# Varying an antibody Fv against an SMI1/KNR4 family protein

The target is a bacterial SMI1/KNR4 family protein: MTGDQLTLPAPLREAHDGGFDYDGGDGIDFEPYDAFLTLAETAEWWQAWSGNPSMDGVDFRIFGQDGTGGLAACWLVRPGEPIERQPVVFLGSEGEMSVVARDLAAYLWLLADGFGPMEATMWPQHEHRPRPDARRTTIAERYAPQARQTAPEVIEAARAEFPDFEPFIESLCH

The starting Fv, numbered sequentially along each chain: VH: QVQLVQSGAEVKKPGASVKVSCKASGYTFTDYLIHWVRQAPGQGLEWMGYIYPGNGRTKYNEKFRGKATMTSDTSASTAYMELSSLRSDDTAVYYCARNEGFELEFHYWGQGTTVTVSS VL: DIVMTQSPSTLSASVGDRVTITCKASQDIEEHLAWYQQKPGKAPKLLISDATNLESGVPSRFSGSGSGTEFTLTISSLQPDDFATYFCQQQFDTVYTFGQGTKLEIK

Here is the predicted structure of the unmutated complex.
């Protein structure tokens, strides 16, 4: 796998820059990576998580983790579309999972409203309130002004568009 | 390939209005912003605003708020920019333009529409 | 609004010359600057994105440099096709602004 295949899109890198503060559960629990995981790293993670030794995970591009070791990824579900148009998903360490944004544009607005992948997956069962981030709002407005929306709107739209995500993931597990 | 084809030149009297069209082809019209840019004779470029045809959301440069109205017709893959209460200093070439993906720059431009306002 | 100031307003040069055009921003815009070329009666054409990134199909004699408040466009060996007006544009703010332009004329 070449270095260009591991390079994060610029909007994603900018939105992740500066890291995140958990803030006792009121902020974001997310550690973004500098690049997508390699194919070998991705396959190793999937085989361990799913219990399926034939999993290679090529349909996923992993770009970060929460504090428990749950992973965020782009899910390459739209054939022939660039990475930026693929949905963002979260696979939690305890089996919680969700499509958290329908594409990168929506993910930028999710972050701008104070939700990371884990917070989006746990919403609304876990009480987490929208908290606009001025810097990330500027980034989202710069790159994705057409997609301005709240974190609940991002999450609800993503779940509605991809209702078969959980069954699909479960079908890959042993 | 992406193409933006604009309506033809217009000559108007002060106080009239004009509606410039920008027909898009070669891509999914509702997926990208359409920007409008003005160039007065012998002058530089001025960004006027954009429309997102996917939901009709607009943003205007405050200089043109109340002067320009941006709309679109998704069934015709066409963006429109209407100028109201025309004055002689509205004489300019008006361009539509589109950015590429998450690149912020204007990669694609229409050929321009000359609007001349004279008594 | 972020004011973009280009210099010079007009530049006379000969084929083969090295030319430099400067663009100054009224505030720090990081690397969020584009350069466009415009020929008479034609729409602008994007040359450089993010201050330094040459667009596909643009000749390698064009280059951009700078960050923050001062940026340059350089043409290393001027060709007949390069006589045009050049504009910078910032994309740091959500209200985009252009420089006033630099007209590059044949000497």

Every structure here is predicted, and every verdict on binding is computed from those structures rather than measured.

## 1. VH E100N + E103D

Q: Does predicted binding rise after VH E100N + E103D?

A: Yes, it rises, and this variant becomes the incumbent, the design that further swaps build on. Neither CDR-H3 position holds a steady target contact before or after, so contacts do not explain the gain. Removing a negative charge might help against this acidic target.

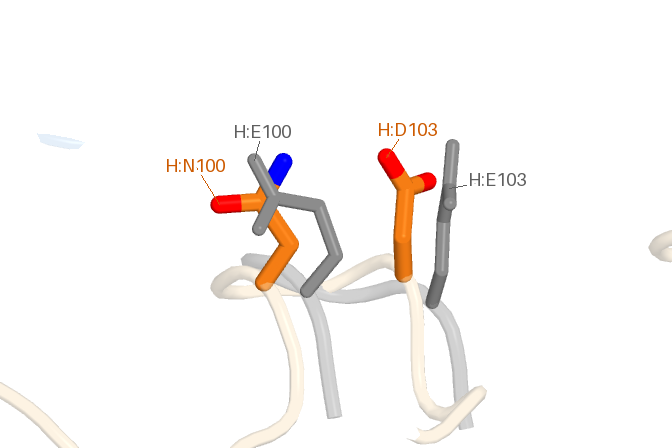
VH E100N + E103D, with old side chains gray and new ones orange; target residues, otherwise blue, are too distant to draw. Only one of the repeated predictions is pictured each time, with dashes for its possible hydrogen bonds; some don't hold up in repeat predictions, and the text doesn't count them.

## 2. VH L33W

Q: Is predicted binding increased, decreased or unchanged by VH L33W?

A: Increased, and the swap is kept. The CDR-H1 leucine only grazes target loop residues P145 and Q146. Tryptophan packs against both and hydrogen-bonds to Q146, so its broad ring and NH group likely suit this loop. Elsewhere, VH R57 gains packing on target Q146, while VH D31 comes near the similarly charged target E81.

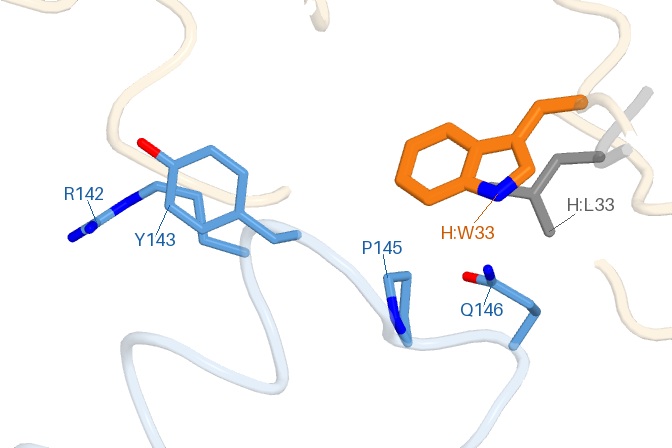
VH L33W with target R142, Y143, P145 and Q146.

## 3. VH Y52W + VL Y96V

Q: What would you expect VH Y52W + VL Y96V to do to binding?

A: Probably weaken it greatly, so the incumbent stays. VH Y52 rests against target Q146, and VL Y96 brushes target R142. With one ring enlarged and the other removed, the Fv cannot be placed reliably, and either swap could be responsible.

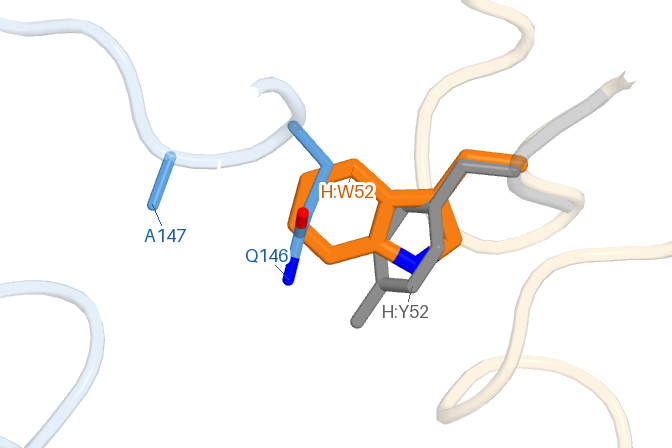
VH Y52W, overlaid on the incumbent's pose, with target Q146 and A147.

## 4. VH F102V

Q: Does modelled binding rise after VH F102V?

A: No, it falls sharply. This CDR-H3 phenylalanine nestles among target P11, E84, L104, A105, L108 and Y143, a mostly hydrophobic pocket formed by helices. Valine yields no dependable pose. It is hydrophobic too, but presumably too short to fill the space.

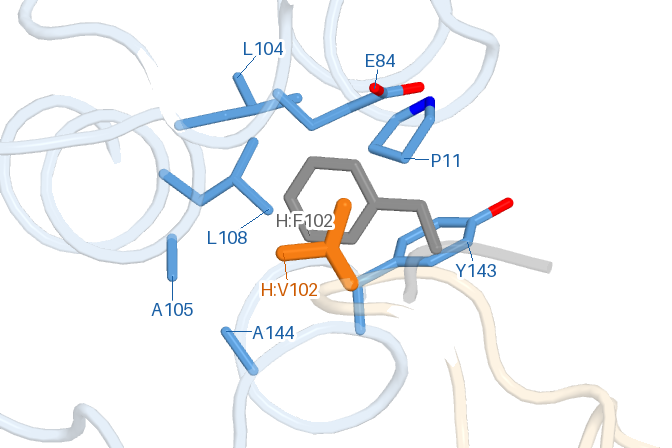
VH F102V with target P11, E84, L104, A105, L108 and Y143.

## 5. VL F92W

Q: Does VL F92W leave predicted binding increased, decreased or unchanged?

A: Essentially unchanged, so phenylalanine stays. Both CDR-L3 residues pack against target R142 and make a backbone hydrogen bond with it, suggesting that the larger ring adds little. VH W33 picks up contact with target Y143, without evident benefit.

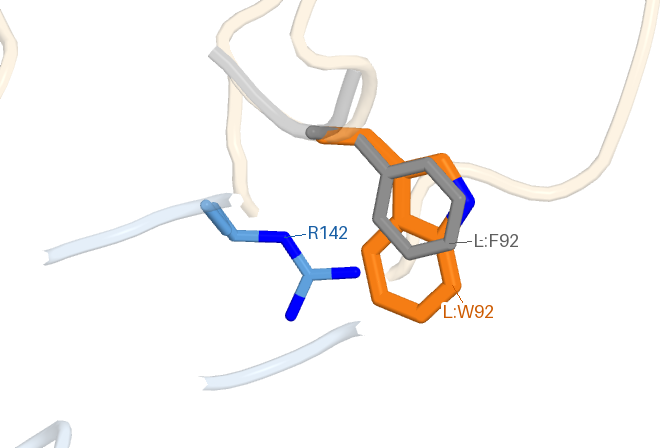
VL F92W with target R142.

## 6. VH W33V

Q: What is VH W33V expected to do to binding, if anything?

A: Probably weaken it severely. The swap removes the ring that covers target P145 and Q146 and hydrogen-bonds to the latter, and the modelled complex becomes uncertain. Leucine and valine both trail tryptophan here, which suggests that a smaller, purely aliphatic side chain cannot do the same job.

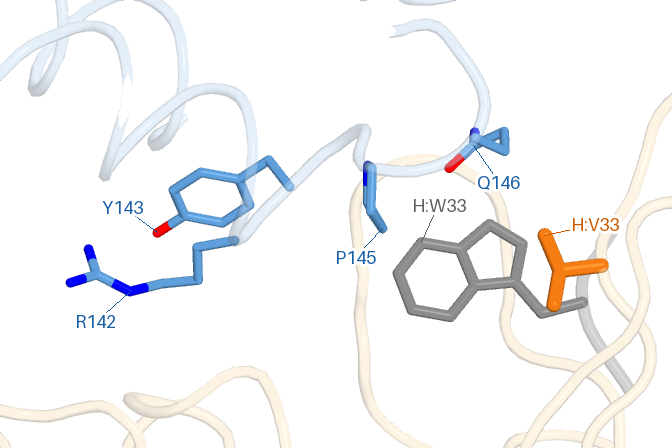
VH W33V with target R142, Y143, P145 and Q146.

## 7. VH Y52N + F102M

Q: Does computed binding rise after VH Y52N + F102M?

A: No, it falls steeply, and no trustworthy pose emerges. Two rings go at once, one from target Q146 and one from the pocket around target L104 and Y143. Flexible methionine may be a poor substitute for a flat ring, but its effect cannot be separated from the asparagine's.

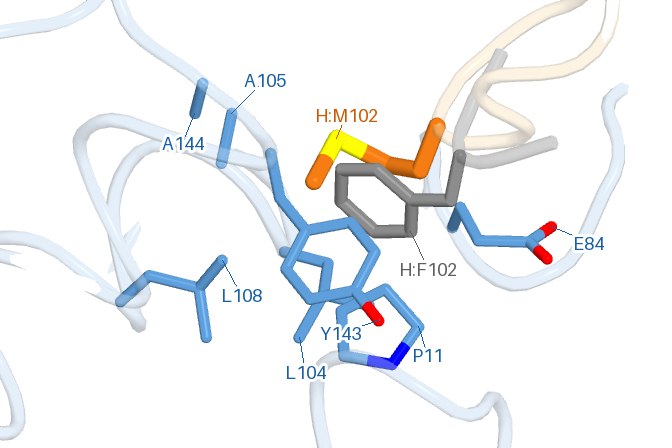
VH F102M with target P11, E84, L104, A105, L108 and Y143.

## 8. VH R57L + D103E

Q: Is modelled binding increased, decreased or unchanged by VH R57L + D103E?

A: Increased, and both swaps join the incumbent. In CDR-H2, arginine packs against target Q146 and hydrogen-bonds to its backbone. Leucine gives up that bond but lies against both P145 and Q146, plausibly a good match for the nonpolar proline ring.

VH 103 returns to glutamate, still without a steady contact, and VH D31 is no longer close to target E81. Neither swap is tested alone, so the credit belongs to the pair.

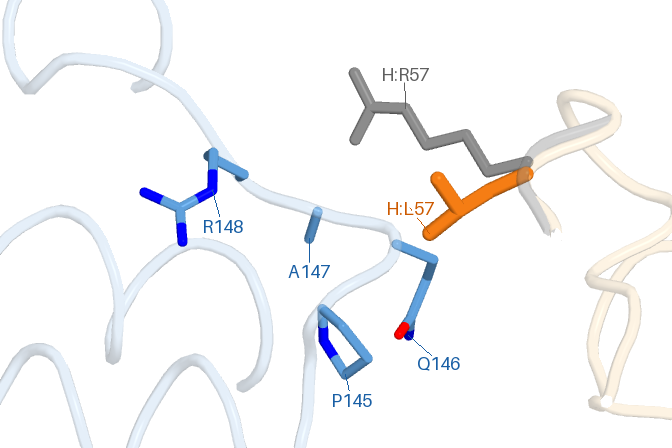
VH R57L with target P145, Q146, A147 and R148.

## 9. VH Y52F + L104Y

Q: How would you expect VH Y52F + L104Y to affect binding?

A: Probably weaken it a great deal. VH F52 still meets target Q146, but VH Y104 packs only on target Y143, whereas leucine also covers R142. VH F102 loses target A105, and new contacts from VH Y32 and N100 to target E81, P82 and R85 do not compensate. The bulkier residue at VH 104 may disturb the fit, though the hydroxyl lost at VH 52 could also matter.

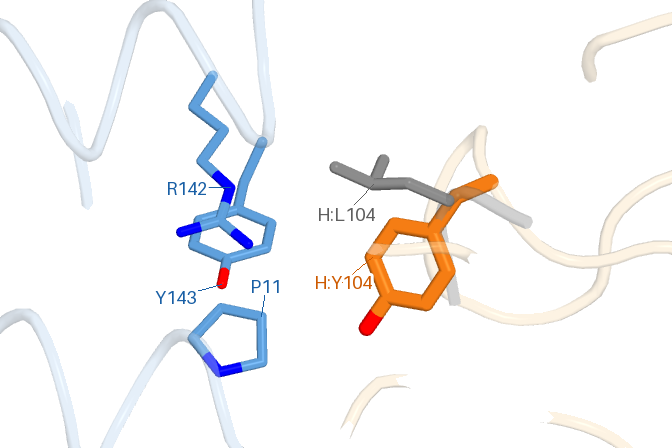
VH L104Y with target P11, R142 and Y143.

## 10. VH L104Q + VL H32R

Q: Does predicted binding rise after VH L104Q + VL H32R?

A: No, it falls a long way. Glutamine merely skims target Y143, giving up leucine's packing there and on R142. VL R32 packs against target R142, as histidine does, and adds a salt bridge to target E14 and a hydrogen bond to Y143. However, it also sets a positive charge beside R142. The pose shifts, and VL F92 loses its packing on that arginine. Lost packing and repulsion may outweigh the new bonds.

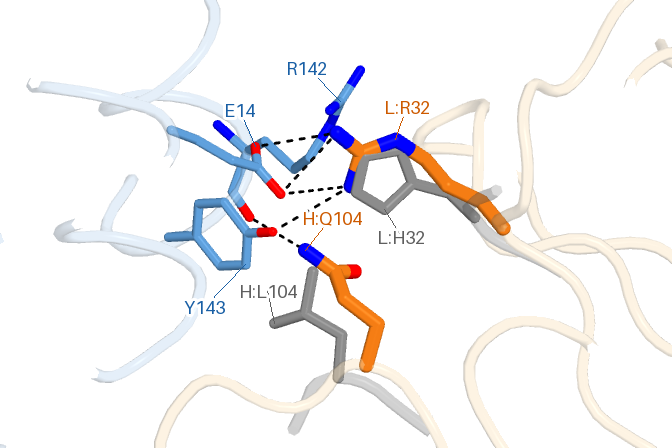
VH L104Q + VL H32R with target E14, R142 and Y143.

## 11. VL Q91E

Q: Is computed binding increased, decreased or unchanged by VL Q91E?

A: About unchanged, and the swap is not kept. An acid might seem a natural partner for target R142, but glutamate, like glutamine, hardly reaches it. VL H32 gains a hydrogen bond to target E14 and VH W33 gains packing on target Y143, to no clear advantage.

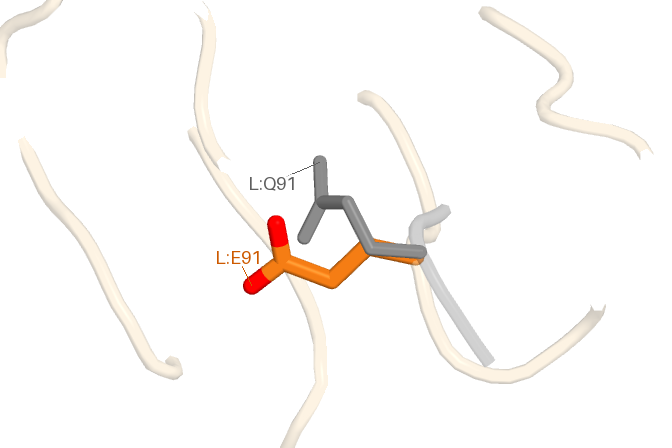
VL Q91E, with no target residue near enough to draw.

## 12. VH L104I + VL Y96D

Q: What should we expect VH L104I + VL Y96D to do to binding?

A: Probably weaken it greatly. Neither new residue keeps a steady target contact, the Fv shifts, and VL F92 stops packing on target R142. VH Y32 gains contacts with target E81 and R85, and VL H32 with target E14, without rescuing the variant. Isoleucine's branching may fit poorly against target R142 and Y143, or replacing the VL ring with a charge may unsettle the loops.

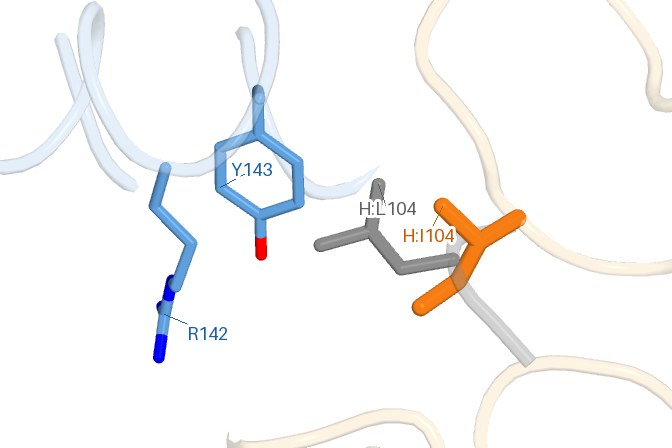
VH L104I with target R142 and Y143.

## 13. VH Y52R + F102G

Q: Does modelled binding rise after VH Y52R + F102G?

A: No, it drops heavily, leaving the Fv's placement uncertain. Glycine has no side chain to offer the target's hydrophobic pocket, and arginine replaces the ring against target Q146. An empty pocket would fit the VH F102V result, although both swaps may contribute.

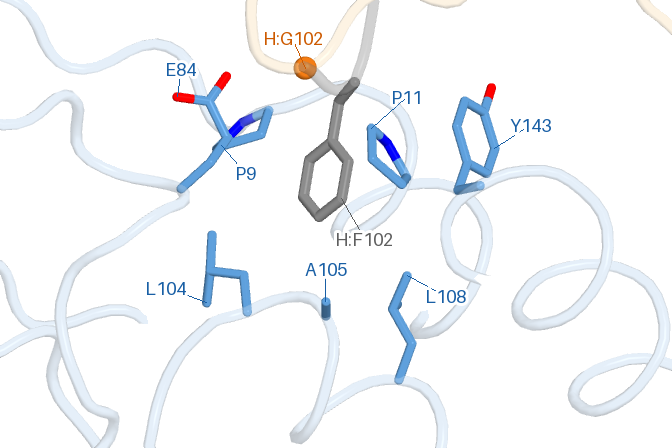
VH F102G, overlaid on the incumbent's pose, with target P11, E84, L104, A105, L108 and Y143.

## 14. VH L57A + VL Y96G

Q: Does VH L57A + VL Y96G leave predicted binding increased, decreased or unchanged?

A: Decreased, by a wide margin and with no reliable pose. Alanine is probably too short to cover target P145 and Q146 as leucine does. VL Y96 touches target R142 only lightly, but may support the neighboring binder loops in a way glycine cannot.

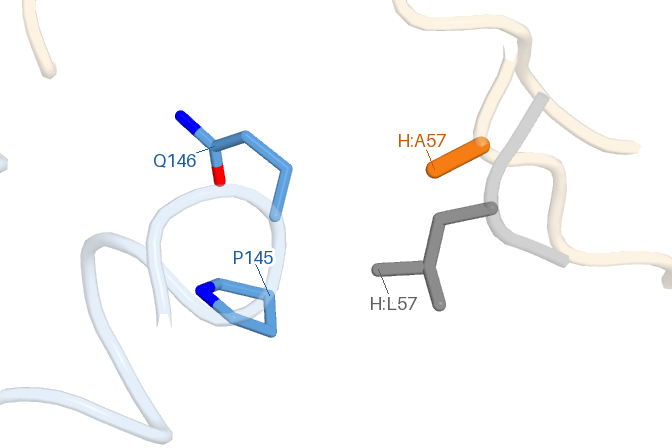
VH L57A with target P145 and Q146.

## 15. VH F102W

Q: What would you expect VH F102W to do to binding?

A: Probably weaken it, though less drastically than valine does. Tryptophan keeps the incumbent's contacts with target P11, E84, L104, A105 and Y143 and adds L108, while VH W33 gains target Y143. Those contacts alone do not explain the decline. The larger ring may simply sit less comfortably in the pocket.

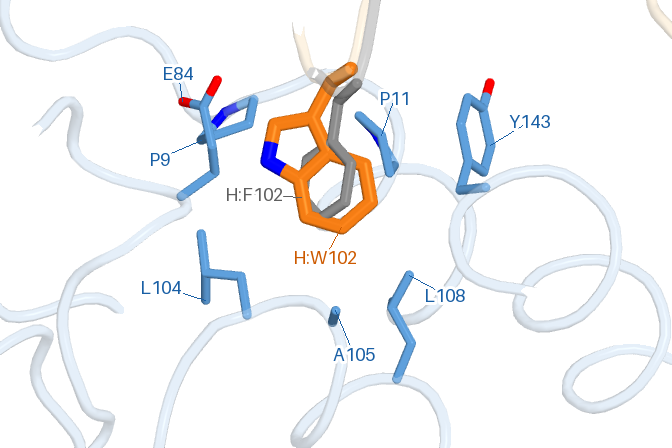
VH F102W with target P11, E84, L104, A105, L108 and Y143.

## 16. VH Y50V

Q: Does computed binding rise after VH Y50V?

A: No, it falls sharply. The tyrosine only brushes target P145, and valine makes no steady contact. Yet the effect spreads: VH N55 loses its hydrogen bond to the target Q146 backbone, and VH L57 loses target P145. The ring likely helps hold CDR-H2 in position.

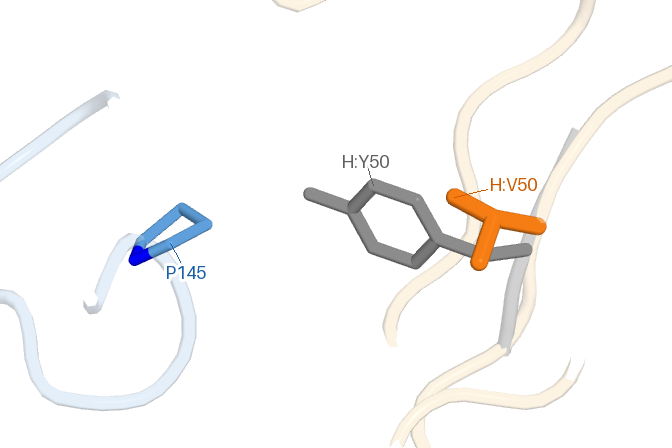
VH Y50V with target P145.

## What this target wants

The best design overall is variant 8. It differs from the start by VH L33W + R57L + E100N and is predicted to bind far better.

Its sequence: VH: QVQLVQSGAEVKKPGASVKVSCKASGYTFTDYWIHWVRQAPGQGLEWMGYIYPGNGLTKYNEKFRGKATMTSDTSASTAYMELSSLRSDDTAVYYCARNNGFELEFHYWGQGTTVTVSS VL: DIVMTQSPSTLSASVGDRVTITCKASQDIEEHLAWYQQKPGKAPKLLISDATNLESGVPSRFSGSGSGTEFTLTISSLQPDDFATYFCQQQFDTVYTFGQGTKLEIK

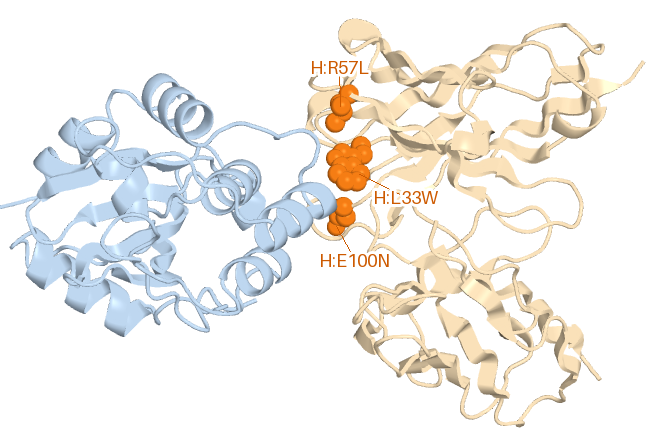
The final complex, with the target pale blue, the binder pale orange and side chains that differ from the start as orange spheres.

The predictions favor phenylalanine at VH 102 for the pocket between the target's helices, with valine apparently too small and tryptophan too large. Over target P145 and Q146, they favor tryptophan at VH 33, which supplies both packing and a hydrogen bond. VH Y52 and L57 pack alongside it, VH N55 bonds to the target backbone, and VH Y50 seems to provide support.

Around target R142, the favored arrangement is VH L104, which also covers target Y143, together with VL H32 and an aromatic at VL 92, either phenylalanine or tryptophan. VH D31 adds a salt bridge to target R85, though its value is untested.

The predictions argue against shrinking the rings at VH 33, 50 and 102. Replacing VH Y52, VH L104 or VL Y96, or putting a positive charge beside target R142, also looks risky, although that evidence comes only from paired swaps. Overall, they favor snug aromatic and hydrophobic packing, and extra contacts alone do not promise a better design.